Biochemist: How does a small protein grip a surface that mixes positive charges, exposed backbone and greasy side chains? Our target is an HTH lysR-type domain-containing protein from the Bacteroidota/Chlorobiota group.

Target sequence: MPSKKNYTLKVRIWIDEDQGPFLGVGRAALLQKIGETGSITNAAKALRMSYRNAWQLVEDMNRRSALPLVEKIHGGAKGSGAVLTKEGARLVKAFATVQEEIRAHARKKISKLFPGQIG

Starting minibinder: MSPEEFLALSEEEQVEAARERAYQSNREIYEENPDSGLDEADYDANVDKMTPEELIAYMEFVLF

A model of the two together, with the target as the first chain:
Amino acid sequence: MPSKKNYTLKVRIWIDEDQGPFLGVGRAALLQKIGETGSITNAAKALRMSYRNAWQLVEDMNRRSALPLVEKIHGGAKGSGAVLTKEGARLVKAFATVQEEIRAHARKKISKLFPGQIG
Amino acid sequence: MSPEEFLALSEEEQVEAARERAYQSNREIYEENPDSGLDEADYDANVDKMTPEELIAYMEFVLF
């Protein structure tokens, strides 16, 4: 009696630049959360990331991109915050779309090879 | 550690590296929040509960 196996498809996608990863699942999530919260500090907390690490990732992406992805907002009574730029929002949306489409396509292909066995 | 270096590790080594990175992150967060009323053990408890699968997913999130 053949034993049934429950396989899991894993697909990892990221965009490199000469110095290594530029945009991937973690960096895209950080940009998305900055857009949602208006704050690098709050985005870092939501992702269980230190502010130092989040700030370094933002600075790295901004330096290696033709257009800034995150800009600081110099506020009065509310203090400083951050905004996801139009370019940042474009890249986050584009990356999410590409990742979803590639994962869906890969799942269709592999499900034909392992009928009823992909979790 | 680079993504390539991580992916080249054995599964056991990947889990161990991911756990170390998670503790490191918690130490940084602890240092940034001196008035939280929480100590290092409070932060460590969350990492101690993570499964190998959760740790590897966390490390992939951090590296990419």

Structural biologist: Every structure and change in binding we discuss is computed, not measured. Binder helix 2 lies against target M49 through R52, while helix 1, helix 4 and the tail meet target R12, W14 and the stretch around G24. Each round modifies the running best, and its substitutions carry forward only if predicted affinity is higher.

Biochemist: What happens with P3L, I29Q, E31D and E32H?

Structural biologist: Binder P3 rests on target P21, I29 on M49 and S50, and E31 grazes R52. Binder E32 hydrogen-bonds to the target backbone at Y51 and R52. Predicted affinity is far lower, with no reliable placement. Losing a carboxylate suited to backbone NH groups may contribute.

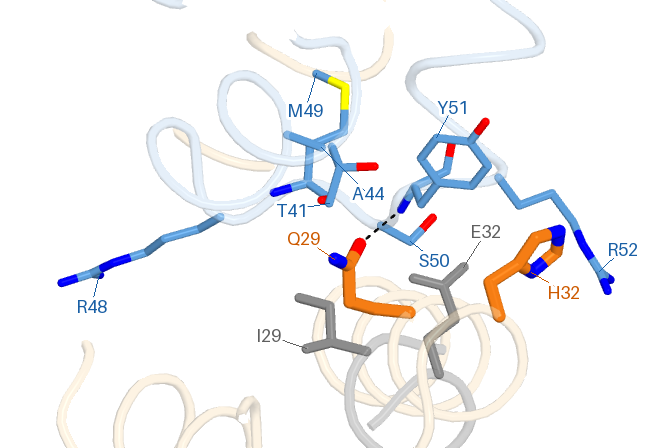
I29Q and E32H near target M49 through R52, with old side chains gray, new ones orange and target residues blue. These views use one predicted model apiece and draw its polar contacts as dashes; the text counts only contacts that most of the models share.

Biochemist: And N46D, F61S and V62Q?

Structural biologist: Binder N46 grazes target R48, F61 covers G26, A29 and L47, and V62 has no steady partner. Predicted affinity is higher, making this the running best. D46 and S61 make only glancing contacts, but Q62 meets target M49 and hydrogen-bonds to N53. That amide plausibly helps, though its effect isn't isolated.

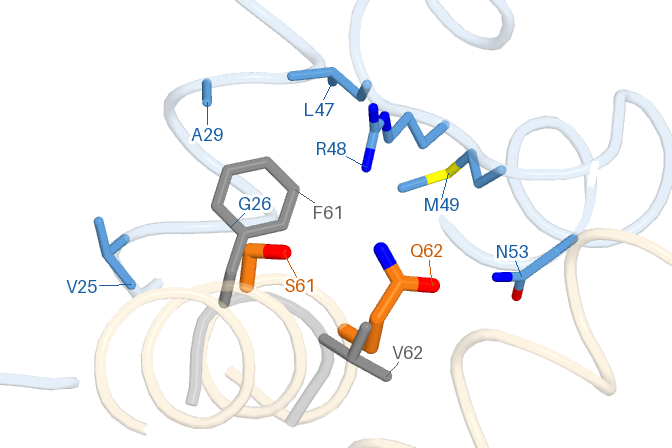
F61S and V62Q near target G26, L47, M49 and N53.

Biochemist: What about I29L, Y58W, E60R and L63V?

Structural biologist: Binder I29 lies along target R48 through S50, Y58 bonds to R48's backbone, E60 salt-bridges R12, and L63 brushes P21. This gives far lower predicted affinity and no convincing complex. Repulsion between the new arginine and target R12 is one suspect.

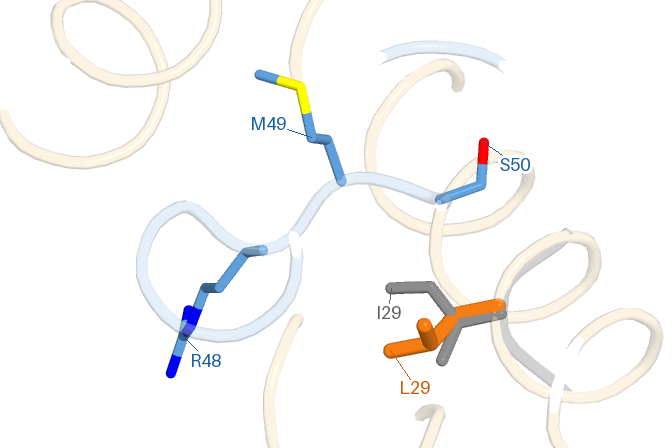
I29L overlaid on the earlier pose, beside target R48, M49 and S50.

Biochemist: How do P3S, E28H, E60W and Q62F fare?

Structural biologist: Binder P3 touches target P21, while E28, E60 and Q62 make polar links to target S50, R12 and N53, respectively. Predicted affinity is much lower, and the docking is uncertain. Bulky rings probably replace those links poorly.

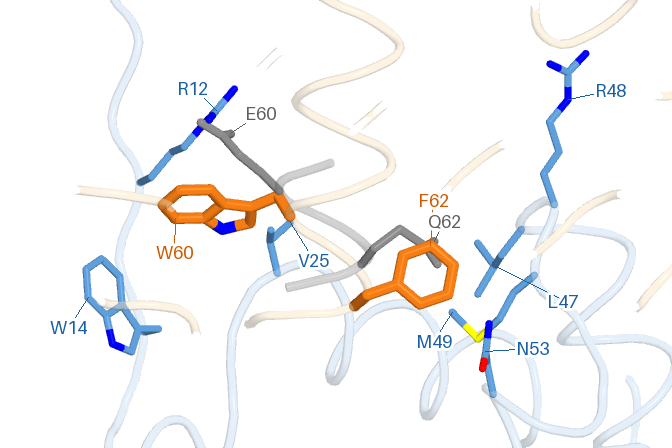
Q62F and E60W near target R12, M49 and N53.

Biochemist: Suppose we take R21Q, Y43F and Y58W.

Structural biologist: Binder R21 skims target N53, Y43 has no lasting contact, and Y58 holds R48. Predicted affinity comes out lower. W58 keeps the packing and backbone bond, while Q21 loses target N53 and binder I29 leaves target R48. These small shifts identify no clear cause.

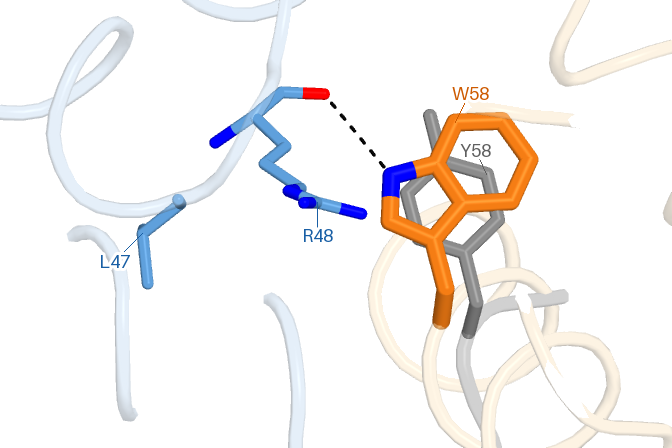
Y58W beside target L47 and R48.

Biochemist: What do E28N and L63H do?

Structural biologist: Binder E28 hydrogen-bonds to target S50, and L63 brushes P21. The pair leaves predicted affinity far lower. N28 only grazes target S50 and R52, H63 grazes R27 and N53, and binder I29 and Y58 release target R48. Shorter, neutral asparagine may be unable to sustain the serine bond.

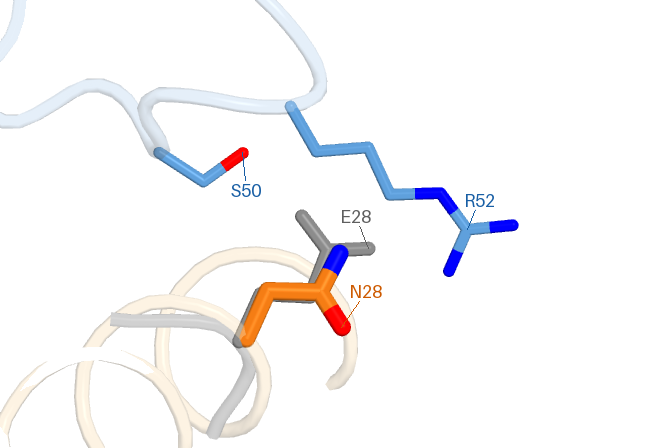
E28N beside target S50 and R52.

Biochemist: And S25H, E32D and S61A?

Structural biologist: Binder S25 and S61 lightly touch target R48 and G26, while E32 grips the backbone of Y51 and R52. Predicted affinity is far lower, without a dependable binding mode. Aspartate keeps the charge but is one carbon shorter, so reach may matter, although its companions could be responsible.

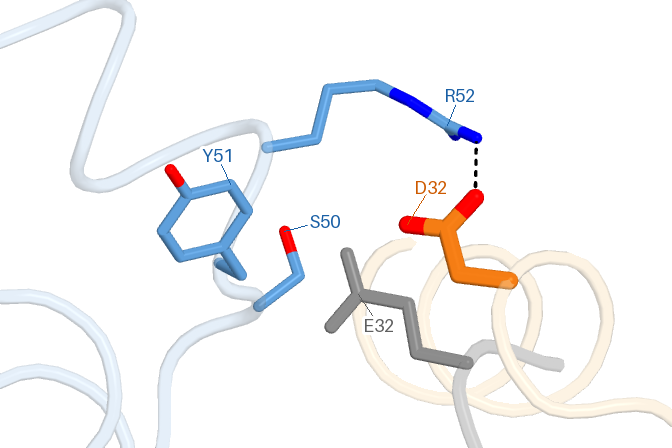
E32D beside target S50, Y51 and R52.

Biochemist: What follows from E28Q, E32F, S61N and F64L?

Structural biologist: The binder's glutamates hold target S50 through R52, and S61 skims G26. Binder F64 lies against target R12 and W14, bonding backbone to backbone with G24. Much lower predicted affinity follows, and the placement is unresolved. Removing both carboxylates and the terminal ring probably disturbs separate anchors at once.

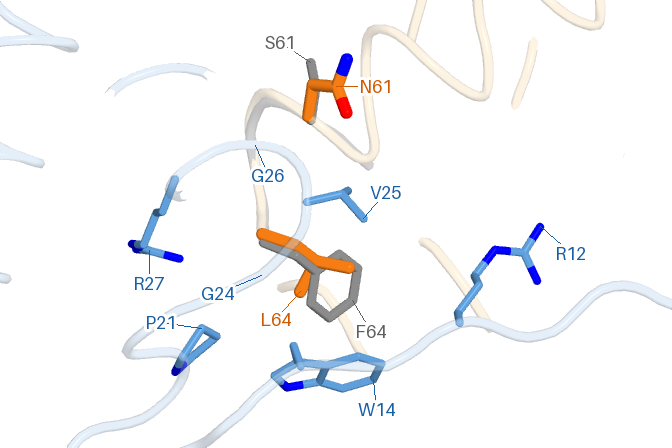
F64L and S61N near target R12, W14, G24 and G26.

Biochemist: How about M50G, E60Q and Q62E?

Structural biologist: Binder M50 grazes target R48, E60 pairs with R12, and Q62 meets M49 and N53. Predicted affinity is far lower, with no trustworthy arrangement. Moving the charge may spoil the polar pairings, or glycine may loosen the binder's loop.

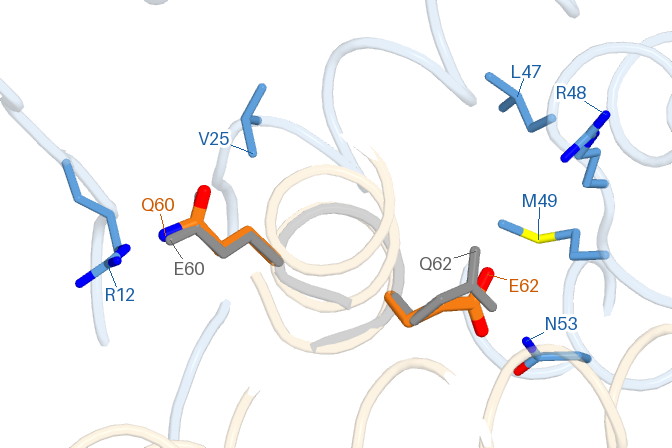
Q62E and E60Q overlaid on the earlier pose, near target R12, M49 and N53.

Biochemist: What of D46E with E60H?

Structural biologist: Binder D46 just reaches target R48, and E60 salt-bridges R12. Predicted affinity is about unchanged. H60 keeps only packing against target R12, and binder Y58 loses R48, but binder E46 and E53 gain bridges to target R48 and K10. The gains may offset the losses.

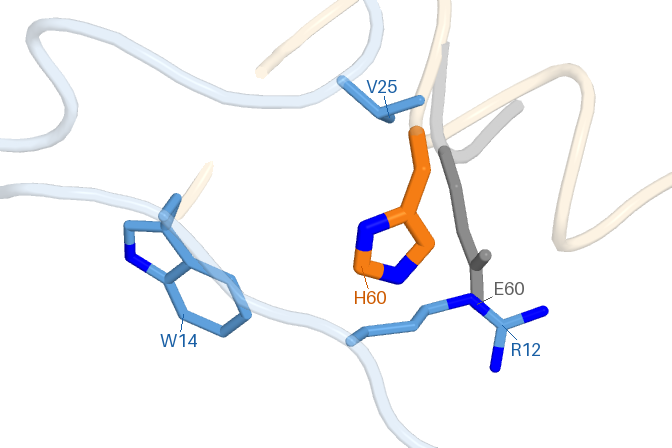
E60H near target R12, W14 and V25.

Biochemist: And P3R with E60D?

Structural biologist: Binder P3 sits on target P21, and E60 pairs with R12. Predicted affinity stays roughly level, so neither is kept. R3 bridges to target D16, while D60 retains the R12 bridge and bonds to the target backbone at V25 and G26. Losses elsewhere, including binder L7 against target W14, perhaps cancel the benefit.

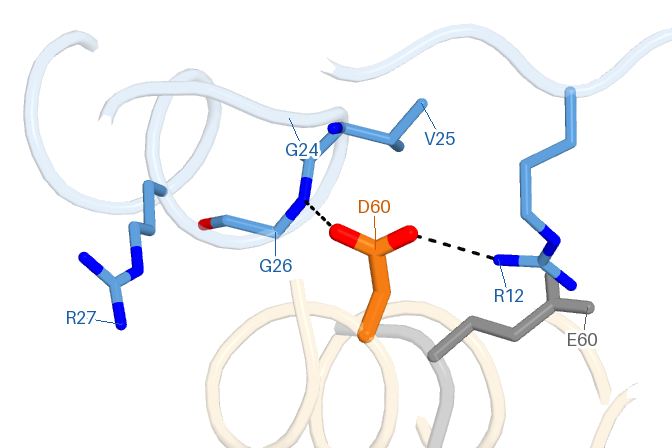
E60D near target R12, V25 and G26.

Biochemist: What happens with L7A, M50T and F64Y?

Structural biologist: Binder L7 and F64 both press against target R12 and W14, and M50 brushes R48. Here predicted affinity is far lower. Y64 preserves the old contacts and adds a backbone hydrogen bond with target R27, but A7 and T50 touch nothing steadily. Alanine may be too small to cover the tryptophan.

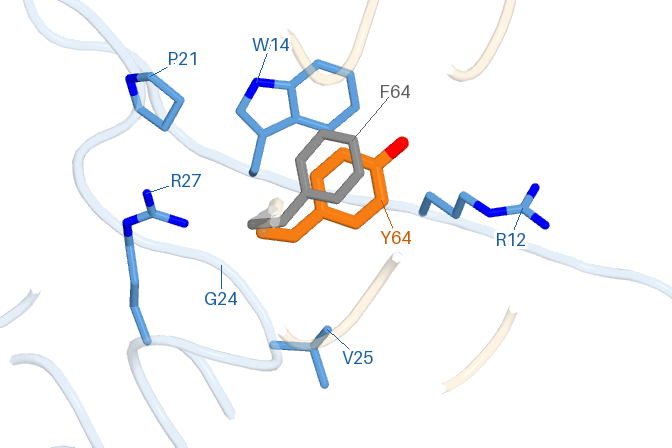
F64Y near target R12, W14, G24 and R27.

Biochemist: How do E53D and E60D fare together?

Structural biologist: Binder E53 has no steady partner, and E60 bridges to target R12. Predicted affinity is higher, and this becomes the running best. D60 keeps its bridge, D53 gains one to target K10, and binder F64 reaches target P21, though Y58 releases R48. Since E60D brings no net gain alongside P3R, D53 is the likelier contributor, but it isn't tested alone.

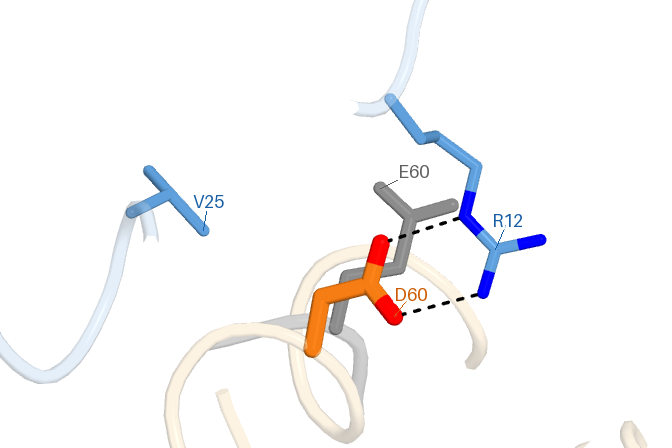
E60D beside target R12 and V25.

Biochemist: What about R21Q, Y30E, N33D and S61Y?

Structural biologist: Binder R21 now hydrogen-bonds to target N53, Y30 has no stable contact, N33 grazes K45, and S61 skims the patch around G26. The result is lower predicted affinity. D33 bridges to target K45 and Y61 covers V25, G26 and L47, but Q21 loses its bond. That loss, or changes within the binder, may outweigh the added contacts.

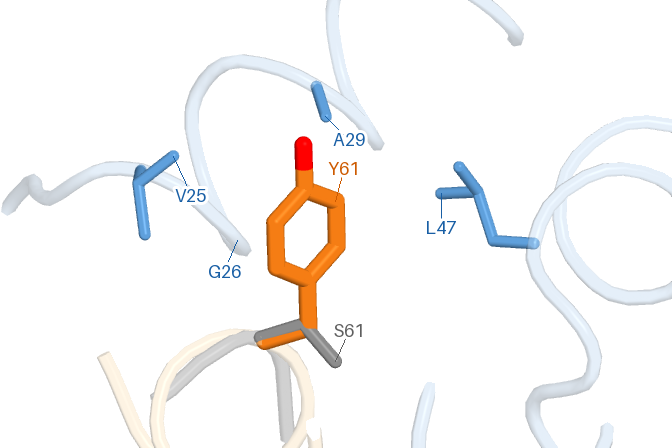
S61Y near target V25, G26 and L47.

Biochemist: And L7R, E28R, E32L and Q62N?

Structural biologist: Binder L7 touches target W14, E28 bonds to S50 and bridges to R52, E32 holds the nearby backbone, and Q62 engages M49 and N53. Predicted affinity ends up far lower, with no credible docking. Adding arginines while removing acids probably suits this basic surface badly.

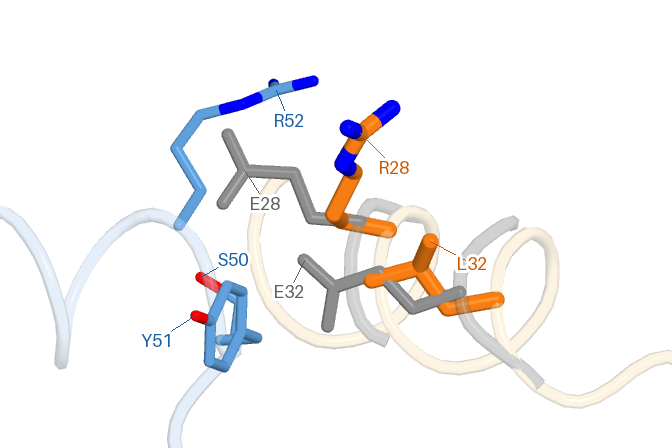
E32L and E28R overlaid on the earlier pose, beside target S50, Y51 and R52.

Biochemist: What do E20A, D42E, Y43F and S61L give?

Structural biologist: Of these binder residues, only S61 meets the target, lightly, at V25, G26, M49 and L57. Predicted affinity is higher, so all four enter the running best. L61 nestles against target G26, L47 and M49, while binder L7 regains target R12 and Y58 regains R48. Leucine seems suited to this greasy patch, but the others might help by stabilizing the binder.

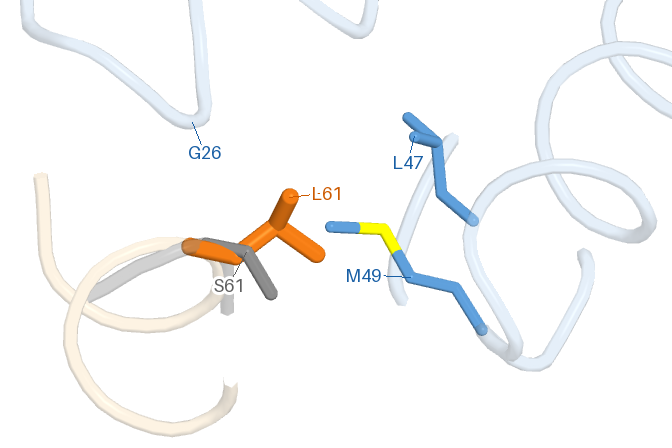
S61L beside target G26, L47 and M49.

Biochemist: Suppose we take L7M, S25Y, E28Y and E32K.

Structural biologist: Binder L7 covers target R12 and W14, S25 grazes R48, and the glutamates hold S50 through R52. Predicted affinity is lower. M7 keeps only target W14, Y25 lies on R48 and M49, and Y28 touches S50 and bonds to Y51's backbone. Binder K32 and I29 disengage, which the tyrosines apparently cannot make up for.

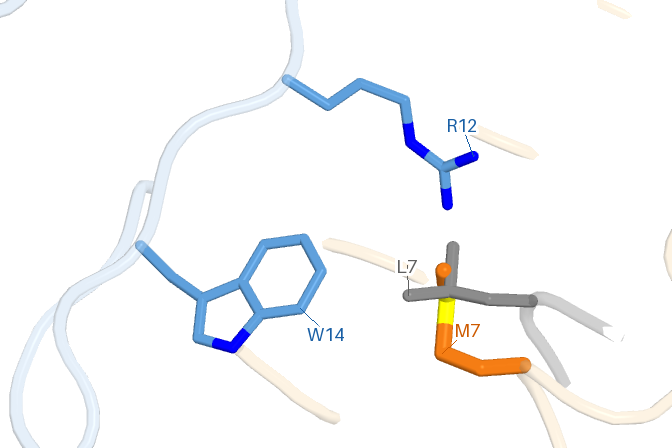
L7M beside target R12 and W14.

Biochemist: How about P3A with L61S?

Structural biologist: Binder P3 rests on target P21, and L61 on G26, L47 and M49. There is little change in predicted affinity, and the running best stands. A3 keeps its contact, S61 merely skims the patch, and binder R21 gains a bond to target N53. This cautions against crediting leucine alone for the earlier gain.

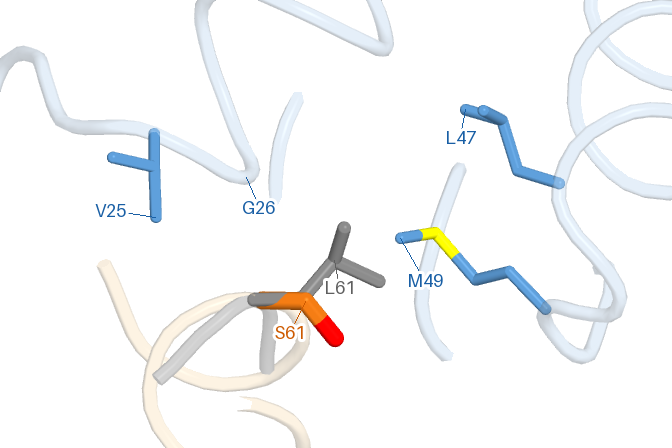
L61S near target V25, G26, L47 and M49.

Biochemist: And E28R, E32R and F64D?

Structural biologist: The binder's glutamates engage target S50 through R52, and F64 lies against target R12, W14 and P21. Predicted affinity is far lower, and no placement is reliable. The arginines probably repel target R52, while aspartate cannot replace a ring's packing.

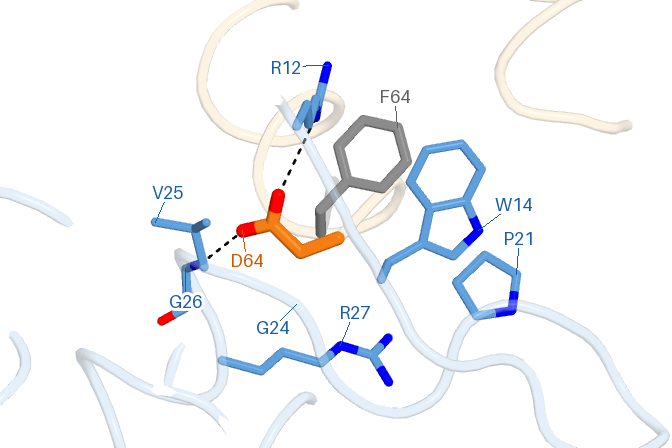
F64D near target R12, W14, P21 and G24.

Biochemist: Which design comes out best overall?

Structural biologist: The one carrying E20A, D42E, Y43F, N46D, E53D, E60D, F61L and V62Q. Its predicted affinity is far higher than the starting design's, and its interface is modelled with confidence.

Its sequence: MSPEEFLALSEEEQVEAARARAYQSNREIYEENPDSGLDEAEFDADVDKMTPDELIAYMDLQLF

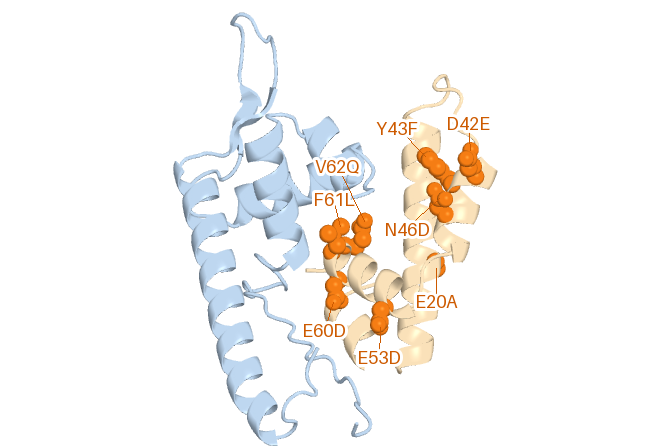
The whole final complex, with the target pale blue, the binder pale orange and side chains that differ from the start as orange spheres.

Biochemist: So what does this target want from a binder?

Structural biologist: The predictions favor glutamates at binder positions 28 and 32, for target S50 and the backbone of Y51 and R52, with hydrophobic I29 beside them. They favor binder L7 and aromatic F64 over target R12 and W14. On helix 4, they favor aspartates at 53 and 60 facing target K10 and R12, and glutamine at 62 for target N53. Binder position 61 accommodates leucine or serine, and 60 tolerates histidine when other salt bridges form.

Because the substitutions come in groups, individual roles remain inferences. Still, the predictions argue against positive charges at binder positions 28, 32 and 60, shortening E28 or E32, shrinking L7, and removing the ring at 64. Extra contacts elsewhere do not reliably repay the loss of those anchors.